# A nanobody against the helical face of a DUF2383 domain-containing protein

The surface that this nanobody covered on its target, a DUF2383 domain-containing protein, was helical and largely polar. It drew on two stretches far apart in sequence, with acidic side chains and lysines surrounding a small hydrophobic patch formed by a tyrosine and a leucine.

Target sequence, possibly a single domain of the protein: MSNNLETIESLNELLKGEYMAIESFNNFISRVEDENVKDCFQDVQKQHRESISTLASYIQDIGGQPHENIGIKGTMGEIMINIDLGSKANDNEVIKKAIEGETKGINMAEKVLRGKLDDKSRDLSGEILQSHRKSIKKLKNLI

Starting nanobody: DVQLVESGGGLVQPGGSLRLSCAASESTISDYMMAWYRQGPGEQRELVAVITRRGYTYYADSVKGRFTISRDNAKNMVYLLMSNLRPEDTAVYYCNRFSDDPWGQGTQVTVSS

Predicted structure:
């Protein structure tokens, strides 16, 4: 039995990243005009929503308390995205910002995977890492 | 393109059991995290169960302890064993790759007295 407290903290860091991704994609979807770009963003957002469900369920199963929502950090992240992109962003600029967000998700998952995790927690963290890589491939195909 | 065919649904009494099957015909599922979803009448599609490439499983709270997802990569199959079924489990059940959804027809499960 590994140290569940450290594992729960690590998985909750991944979960917070997924909530921030949801809010980022809400913003991105509202800005883009091309329907193919919008559809892709919605597909990636759905992936993040499903990852949240899976992570939250697992954290509960191992006796932890999953973060329940975006929280104050998520709200501030949405505000900062609006400031950073501005009113003039075209679809390509929004797509690049989405790729940057997914790259941050990869970096977070890699940090978690460098830690000490039991097999099941490591497997789930690896699946989340791979999902971010798949999302980046989809997003890059839009440019 | 991956084609996924769901089967095994039907009409059952409350407390009964069903085993749903998902057959992939054109490509291997071994590279994918797989999931079962369901959609009840007038409801949004909901994630029910997930199985990772290495076989670890996760469930929605509404089905924990009653449903079991499994996979047989050699046969290119995913299964959902449903036990102790309840009327609220009535839905069309779909099998998909977790992050890329090929469309499927689904299989109807109806739990009624």
């Amino acid at each position: 039995m590994s140290n569940n407290l450290e594992t729960i903290e690590s998985l909750n860091e991944l979960l917070k990243g997924e909530y921030m991704a949801i809010e980022s994609f809400n913003n991105f979807i509202s800005r883009v005009e091309d329907e193919n770009v919008k559809d892709c963003f919605q597909d990636v957002q759905k992936q993040h929503r499903e990852s949240i469900s899976t992570l939250a369920s697992y954290i509960q199963d191992i006796g932890g308390q999953p973060h329940e929502n975006i929280g104050i950090k998520g709200t501030m992240g949405e505000i900062m995205i609006n400031i950073d992109l501005g009113s003039k962003a075209n679809d390509n600029e929004v797509i690049k910002k989405a790729i940057e967000g997914e790259t941050k998700g990869i970096n977070m998952a890699e940090k978690v995977l460098r830690g000490k995790l039991d097999d099941k927690s490591r497997d789930l963290s690896g699946e989340i890492l791979q999902s971010h890589r798949k999302s980046i491939k989809k997003l890059k195909n839009l440019i | 393109d991956v084609q996924l065919v769901e089967s095994g649904g039907g009409l059952v009494q409350p407390g009964g059991s069903l085993r749903l099957s998902c057959a992939a015909s054109e490509s291997t599922i071994s590279d994918y995290m797989m999931a079962w979803y369901r959609q009840g009448p007038g409801e949004q599609r909901e994630l029910v169960a997930v199985i990772t490439r290495r076989g670890y499983t996760y469930y929605a709270d509404s089905v924990k302890g009653r449903f079991t997802i499994s996979r047989d990569n050699a046969k290119n199959m995913v299964y959902l064993l449903m036990s102790n079924l309840r009327p609220e489990d009535t839905a069309v059940y779909y099998c998909n790759r977790f992050s890329d959804d090929p469309w499927g027809q689904g299989t109807q499960v109806t739990v009624s007295s």

Residues are numbered sequentially along each chain, without an antibody numbering scheme. All structures, and all gains, losses and neutral effects described here, were computed rather than measured.

In the starting model, the nanobody's CDR2 reached from target Ser57 and Tyr58 across to the helix bearing Lys120, Asp123 and Glu127. CDR3 lay against target Lys46, Gln47 and Glu50, and CDR1 and the framework added contacts. Each variant was built on and compared with the template, meaning the best design up to that point.

## 1. Y58S

Binder Tyr58, in CDR2, packed against Thr54, Tyr58, Lys120 and Leu124 of the target. With serine in its place, the interface was predicted to bind far worse. No reliable pose emerged, so the new contacts could not be read. Removing the ring probably left the hydrophobic patch uncovered.

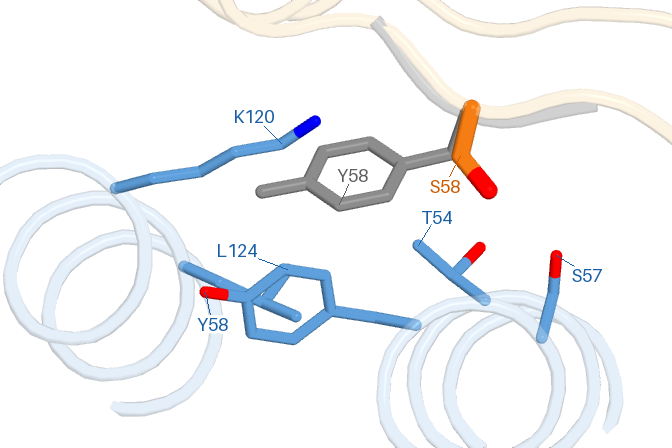
Y58S placed on the template's pose near target Thr54, Tyr58, Lys120 and Leu124, with the old side chain gray, the new one orange and target residues blue. In every panel, a dashed line is a polar contact in that particular model; the text follows the consensus of the predictions, so the two can differ.

## 2. Y59H

This change put histidine at binder Tyr59, a CDR2 residue whose backbone hydrogen-bonded to target Ser57. The computed consequence for complex formation was a large loss, and the nanobody could not be placed with confidence. Histidine could make the same backbone bond, so the contacts did not explain the result. The tyrosine may have supported the nanobody's own structure.

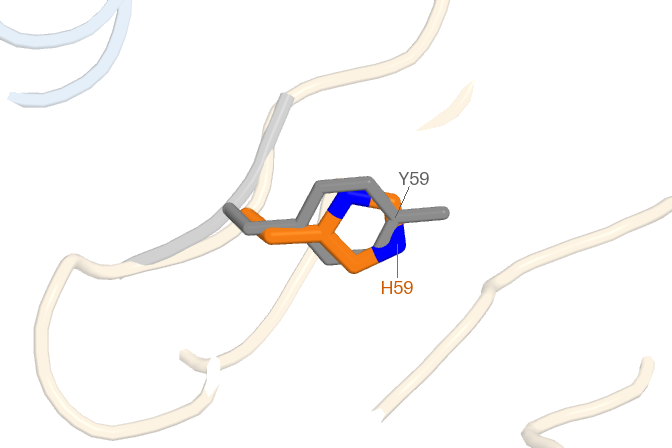
Y59H placed on the template's pose, with no target residue near enough to be drawn.

## 3. Y56H

Binder Tyr56, in CDR2, rested on target Asp119, Lys120 and Asp123. Our calculations indicated that histidine here was about neutral toward complex formation, and the template stayed as it was.

His56 packed on the same residues and added a hydrogen bond to Asp123, while binder Tyr58 gained one to the backbone of target Lys120. A flat ring seemed sufficient here. The added bonds may have done little more than replace bonds to water.

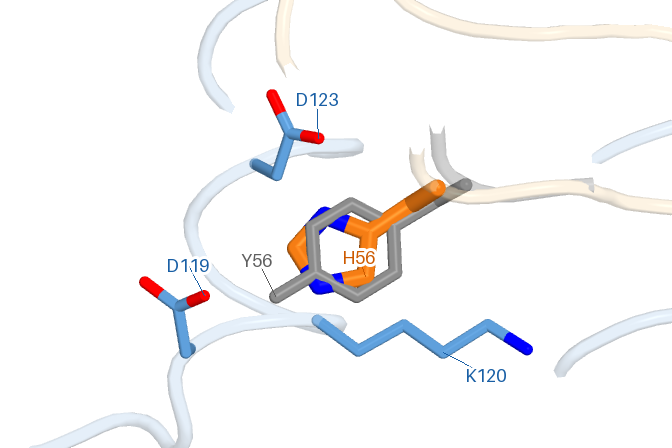
Y56H beside target Asp119, Lys120 and Asp123.

## 4. D101T

In CDR3, binder Asp101 formed a salt bridge with target Lys46. The threonine variant was predicted to bind better, and it became the template.

Thr101 gave up the salt bridge and only grazed target Asp43. An exposed ion pair is often worth little, and the old carboxylate had sat near an acidic stretch that included target Asp43 and Glu50. Relief of that repulsion was a plausible source of the gain.

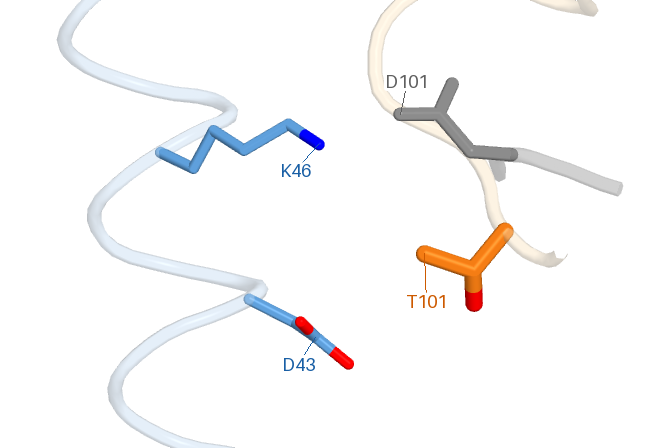
D101T beside target Asp43 and Lys46.

## 5. Y56K

Lysine replaced binder Tyr56, the ring lying over target Asp119, Lys120 and Asp123. The modelled effect on complex formation was a large loss, with no dependable pose.

The aspartates might have seemed inviting for a positive charge, but target Lys120 lay alongside them. Since histidine had been tolerated, the likely problem was the loss of a flat packing surface, perhaps compounded by repulsion between the lysines.

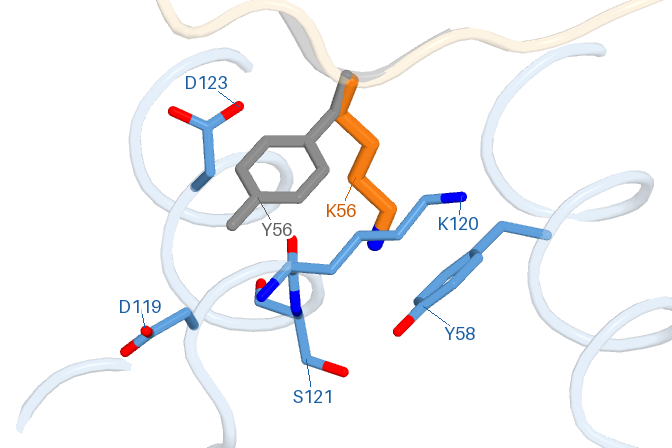
Y56K placed on the template's pose, among target Tyr58, Asp119, Lys120, Ser121 and Asp123.

## 6. Y58W

Tryptophan enlarged the ring at binder Tyr58, which sat against target Thr54, Tyr58, Lys120 and Leu124. The calculations indicated that this strongly disfavored complex formation, and they yielded no trustworthy arrangement of the chains. Aromatic character alone was evidently insufficient, and the indole was probably too bulky for the space between the helices.

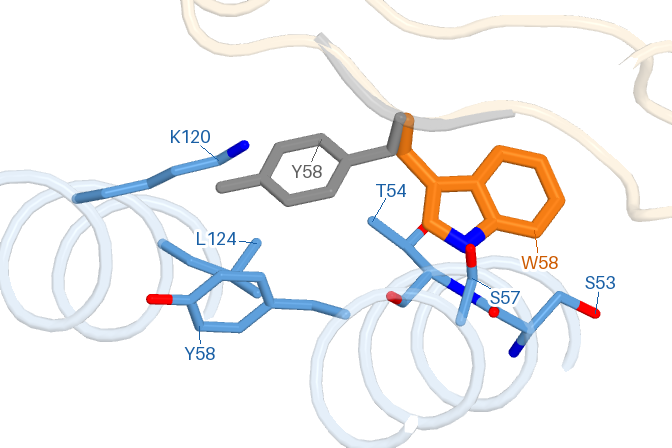
Y58W placed on the template's pose, near target Thr54, Ser57, Tyr58, Lys120 and Leu124.

## 7. Y58F

Phenylalanine removed only the hydroxyl from binder Tyr58, in its site among target Thr54, Tyr58, Lys120 and Leu124. The interface was predicted to bind better, and this variant, which retained D101T, became the template.

Phe58 kept the same packing partners. Elsewhere, binder Thr52 gained packing on target Asp123, binder Asp61 hydrogen-bonded to target Ser57, and binder Lys64 packed on target Asp61, although binder Leu47 lost contact with target Glu50. The site seemed to suit a six-membered ring, and shedding a partly buried hydroxyl may have let it settle more comfortably.

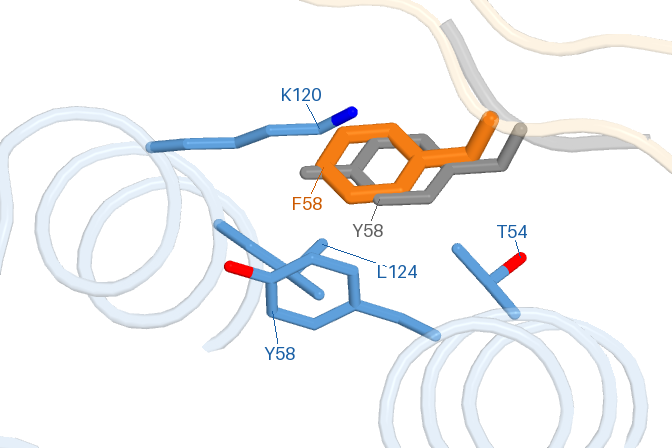
Y58F among target Thr54, Tyr58, Lys120 and Leu124.

## 8. F58P

Proline was substituted for binder Phe58, the ring covering target Thr54, Tyr58, Lys120 and Leu124. The computed result was a large loss in complex formation, and the binding mode was left uncertain. Proline lacks both the reach of phenylalanine and a backbone NH, so it may have emptied the site and distorted the CDR2 strand together.

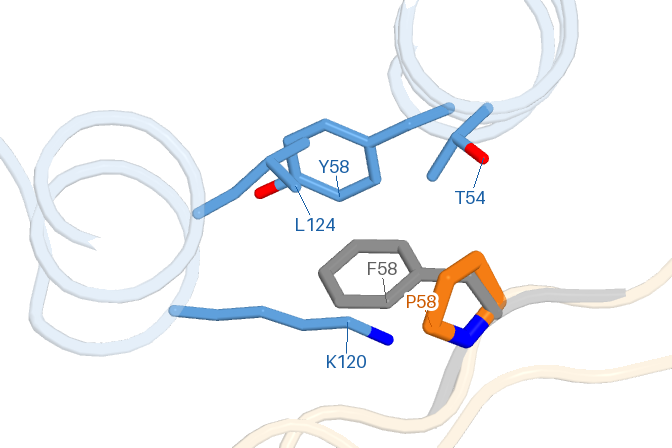
F58P placed on the template's pose, facing target Thr54, Tyr58, Lys120 and Leu124.

## 9. F98P

Binder Phe98, in CDR3, packed against target Glu50. Our calculations indicated that proline here strongly disfavored complex formation.

Pro98 made only glancing contact with target Gln47 and Glu50, and neighboring binder Ser99 lost a hydrogen bond that it made to Glu50 in the template. The change probably removed useful packing surface and also bent the short loop out of register.

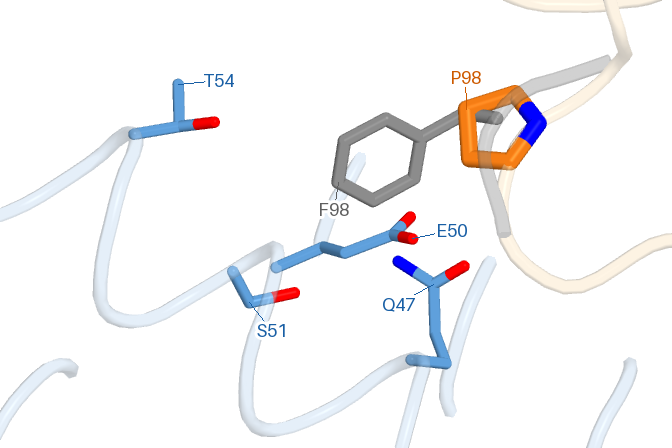
F98P near target Gln47, Glu50, Ser51 and Thr54.

## 10. R54Y

Binder Arg54, in CDR2, lay against target Asp123. For the tyrosine variant, predicted binding was far worse, and no convincing pose was found. Although the arginine had made no salt bridge, its positive charge may have complemented this acidic part of the helix. A single substitution could not separate charge from shape.

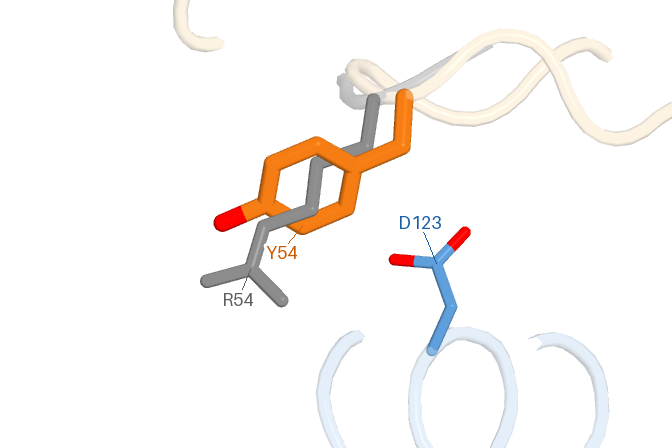
R54Y beside target Asp123.

## 11. F58V

Valine offered a smaller, branched hydrophobe in place of binder Phe58, which contacted target Thr54, Tyr58, Lys120 and Leu124. The consequence in the calculations was a large loss in complex formation.

Val58 touched target Thr54, Ser57, Tyr58 and Leu124 but no longer reached Lys120. The backbone bond from binder Thr57 to Lys120 disappeared, as did hydrogen bonds from binder Asp61 and Lys64 to target Ser57. This suggested that a ring of the right size, by spanning the helices, also held the surrounding polar contacts in place.

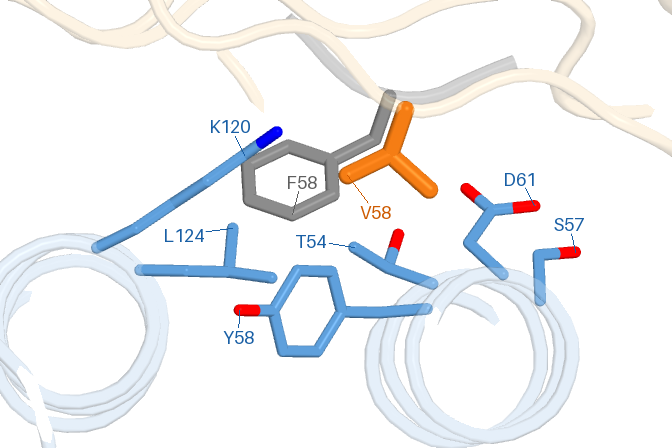
F58V among target Thr54, Ser57, Tyr58, Asp61, Lys120 and Leu124.

## 12. S99N

Binder Ser99, in CDR3, packed on target Gln47 and hydrogen-bonded to Glu50 through both backbone and side chain. The modelling indicated that asparagine strongly disfavored complex formation, and it gave no reliable pose. The longer amide probably could not reproduce the close geometry of the serine hydroxyl.

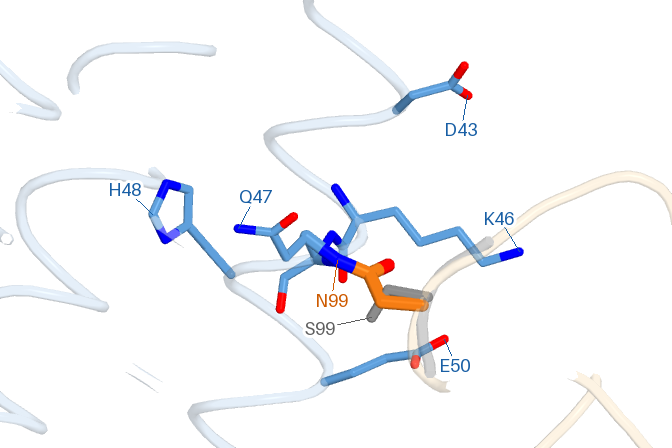
S99N near target Asp43, Lys46, Gln47, His48 and Glu50.

## 13. S99T

Threonine added a methyl group to binder Ser99 while keeping a hydroxyl, the group that had bonded to target Glu50 next to Gln47. This interface was predicted to bind far worse.

Thr99 still packed on Gln47, but the hydrogen bonding to Glu50 was gone. Farther away, binder Asp61 lost its bond to target Ser57 and came close to the like-charged target Asp61. There was apparently little room at position 99, and even a methyl may have shifted the whole nanobody.

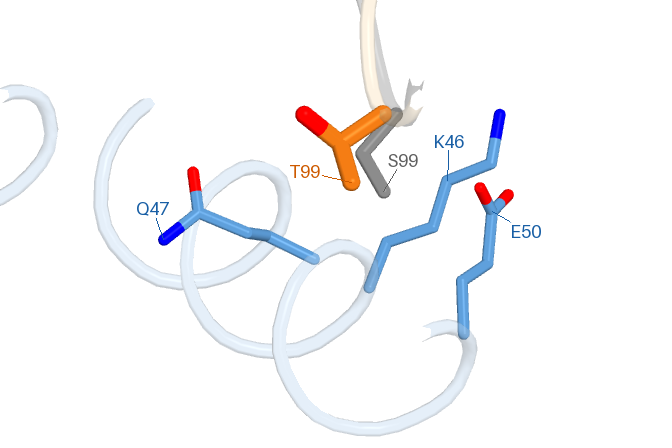
S99T beside target Lys46, Gln47 and Glu50.

## 14. T101N

Asparagine replaced binder Thr101, which only brushed target Asp43. The computed effect on complex formation was essentially nil, and threonine was retained.

Asn101 formed a hydrogen bond to Asp43, without evident benefit. The similar performance of two neutral residues supported the idea that the earlier gain had come from removing the aspartate's charge.

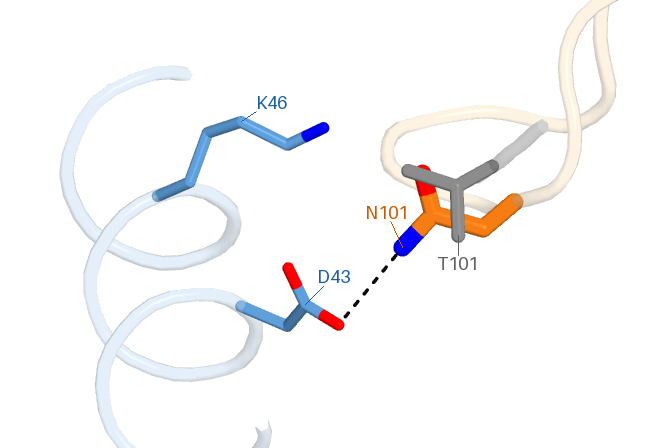
T101N beside target Asp43 and Lys46.

## 15. S99R

Arginine put a long, positive side chain at binder Ser99, which had packed on target Gln47 and bonded to Glu50. Our calculations indicated that it strongly disfavored complex formation, and no pose could be assigned with confidence. As with asparagine and threonine, size was the likely obstacle, outweighing any attraction to the glutamate.

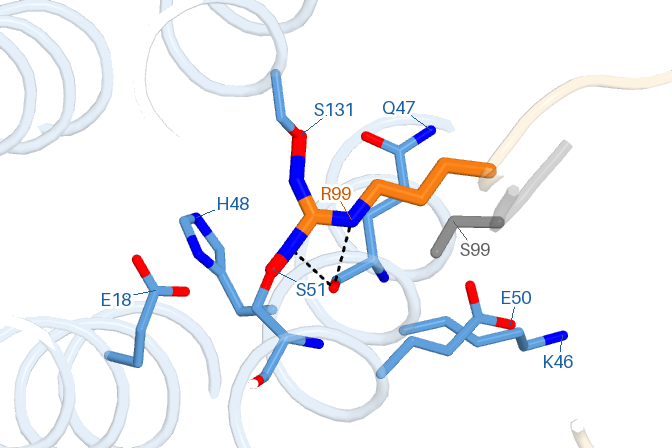
S99R near target Glu18, Lys46, Gln47, His48, Glu50, Ser51 and Ser131.

## 16. F98L

Leucine exchanged the ring of binder Phe98, which lay on target Glu50, for an aliphatic side chain. The variant was predicted to bind far worse.

Leu98 still packed on Glu50, while the distant bond from binder Asp61 to target Ser57 was lost. These contacts only partly explained so large an effect. Together with the proline result, they suggested that the broad, flat ring helped set the nanobody's orientation.

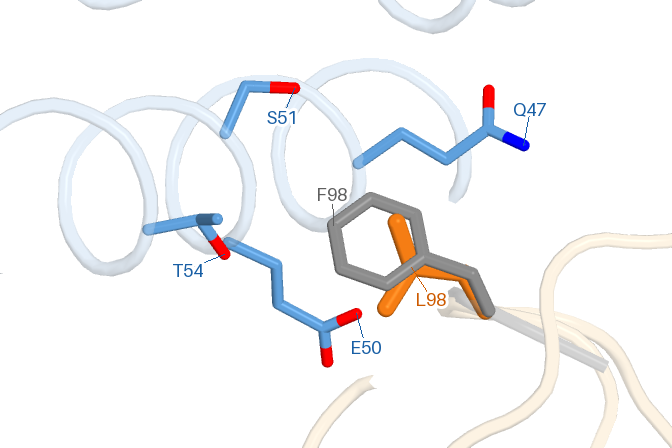
F98L near target Gln47, Glu50, Ser51 and Thr54.

## The resulting design

The best design was Y58F/D101T. It was predicted to bind far better than the starting nanobody, and its interface was modelled with confidence.

Final sequence: DVQLVESGGGLVQPGGSLRLSCAASESTISDYMMAWYRQGPGEQRELVAVITRRGYTFYADSVKGRFTISRDNAKNMVYLLMSNLRPEDTAVYYCNRFSDTPWGQGTQVTVSS

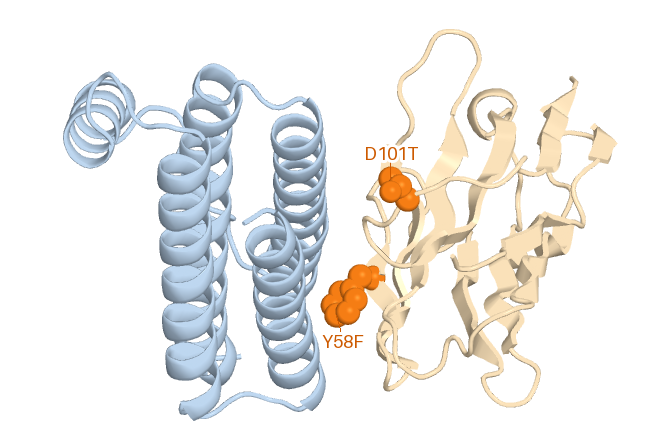
The whole final complex, with the target pale blue, the binder pale orange and the Y58F/D101T side chains as orange spheres.

## What this target wants from a binder

The predictions favored a six-membered aromatic ring at binder position 58, over target Thr54, Tyr58, Lys120 and Leu124, with phenylalanine ahead of tyrosine. Smaller residues and tryptophan were strongly disfavored. Around target Gln47 and Glu50, they favored phenylalanine at binder position 98 and serine at 99, where every larger residue tried fared far worse.

Along the rest of CDR2, the calculations preferred tyrosine or histidine to lysine at position 56, arginine to tyrosine at 54, and tyrosine to histidine at 59. At CDR3 position 101, a neutral polar residue was preferred to aspartate, even at the cost of a salt bridge.

The final model also used binder Met33, Thr52 and Arg53 against target Glu127, binder Tyr37 against Glu50, and binder Asp61 and Lys64 against Ser57. The backbone of binder Thr57 bonded to target Lys120. None of these binder positions was varied, so their preferences remained unknown.

Overall, the predictions rewarded close shape matching and gave little for extra hydrogen bonds at the rim. They argued against proline at positions 58 and 98, and against adding lysine or arginine merely because a target carboxylate lay nearby.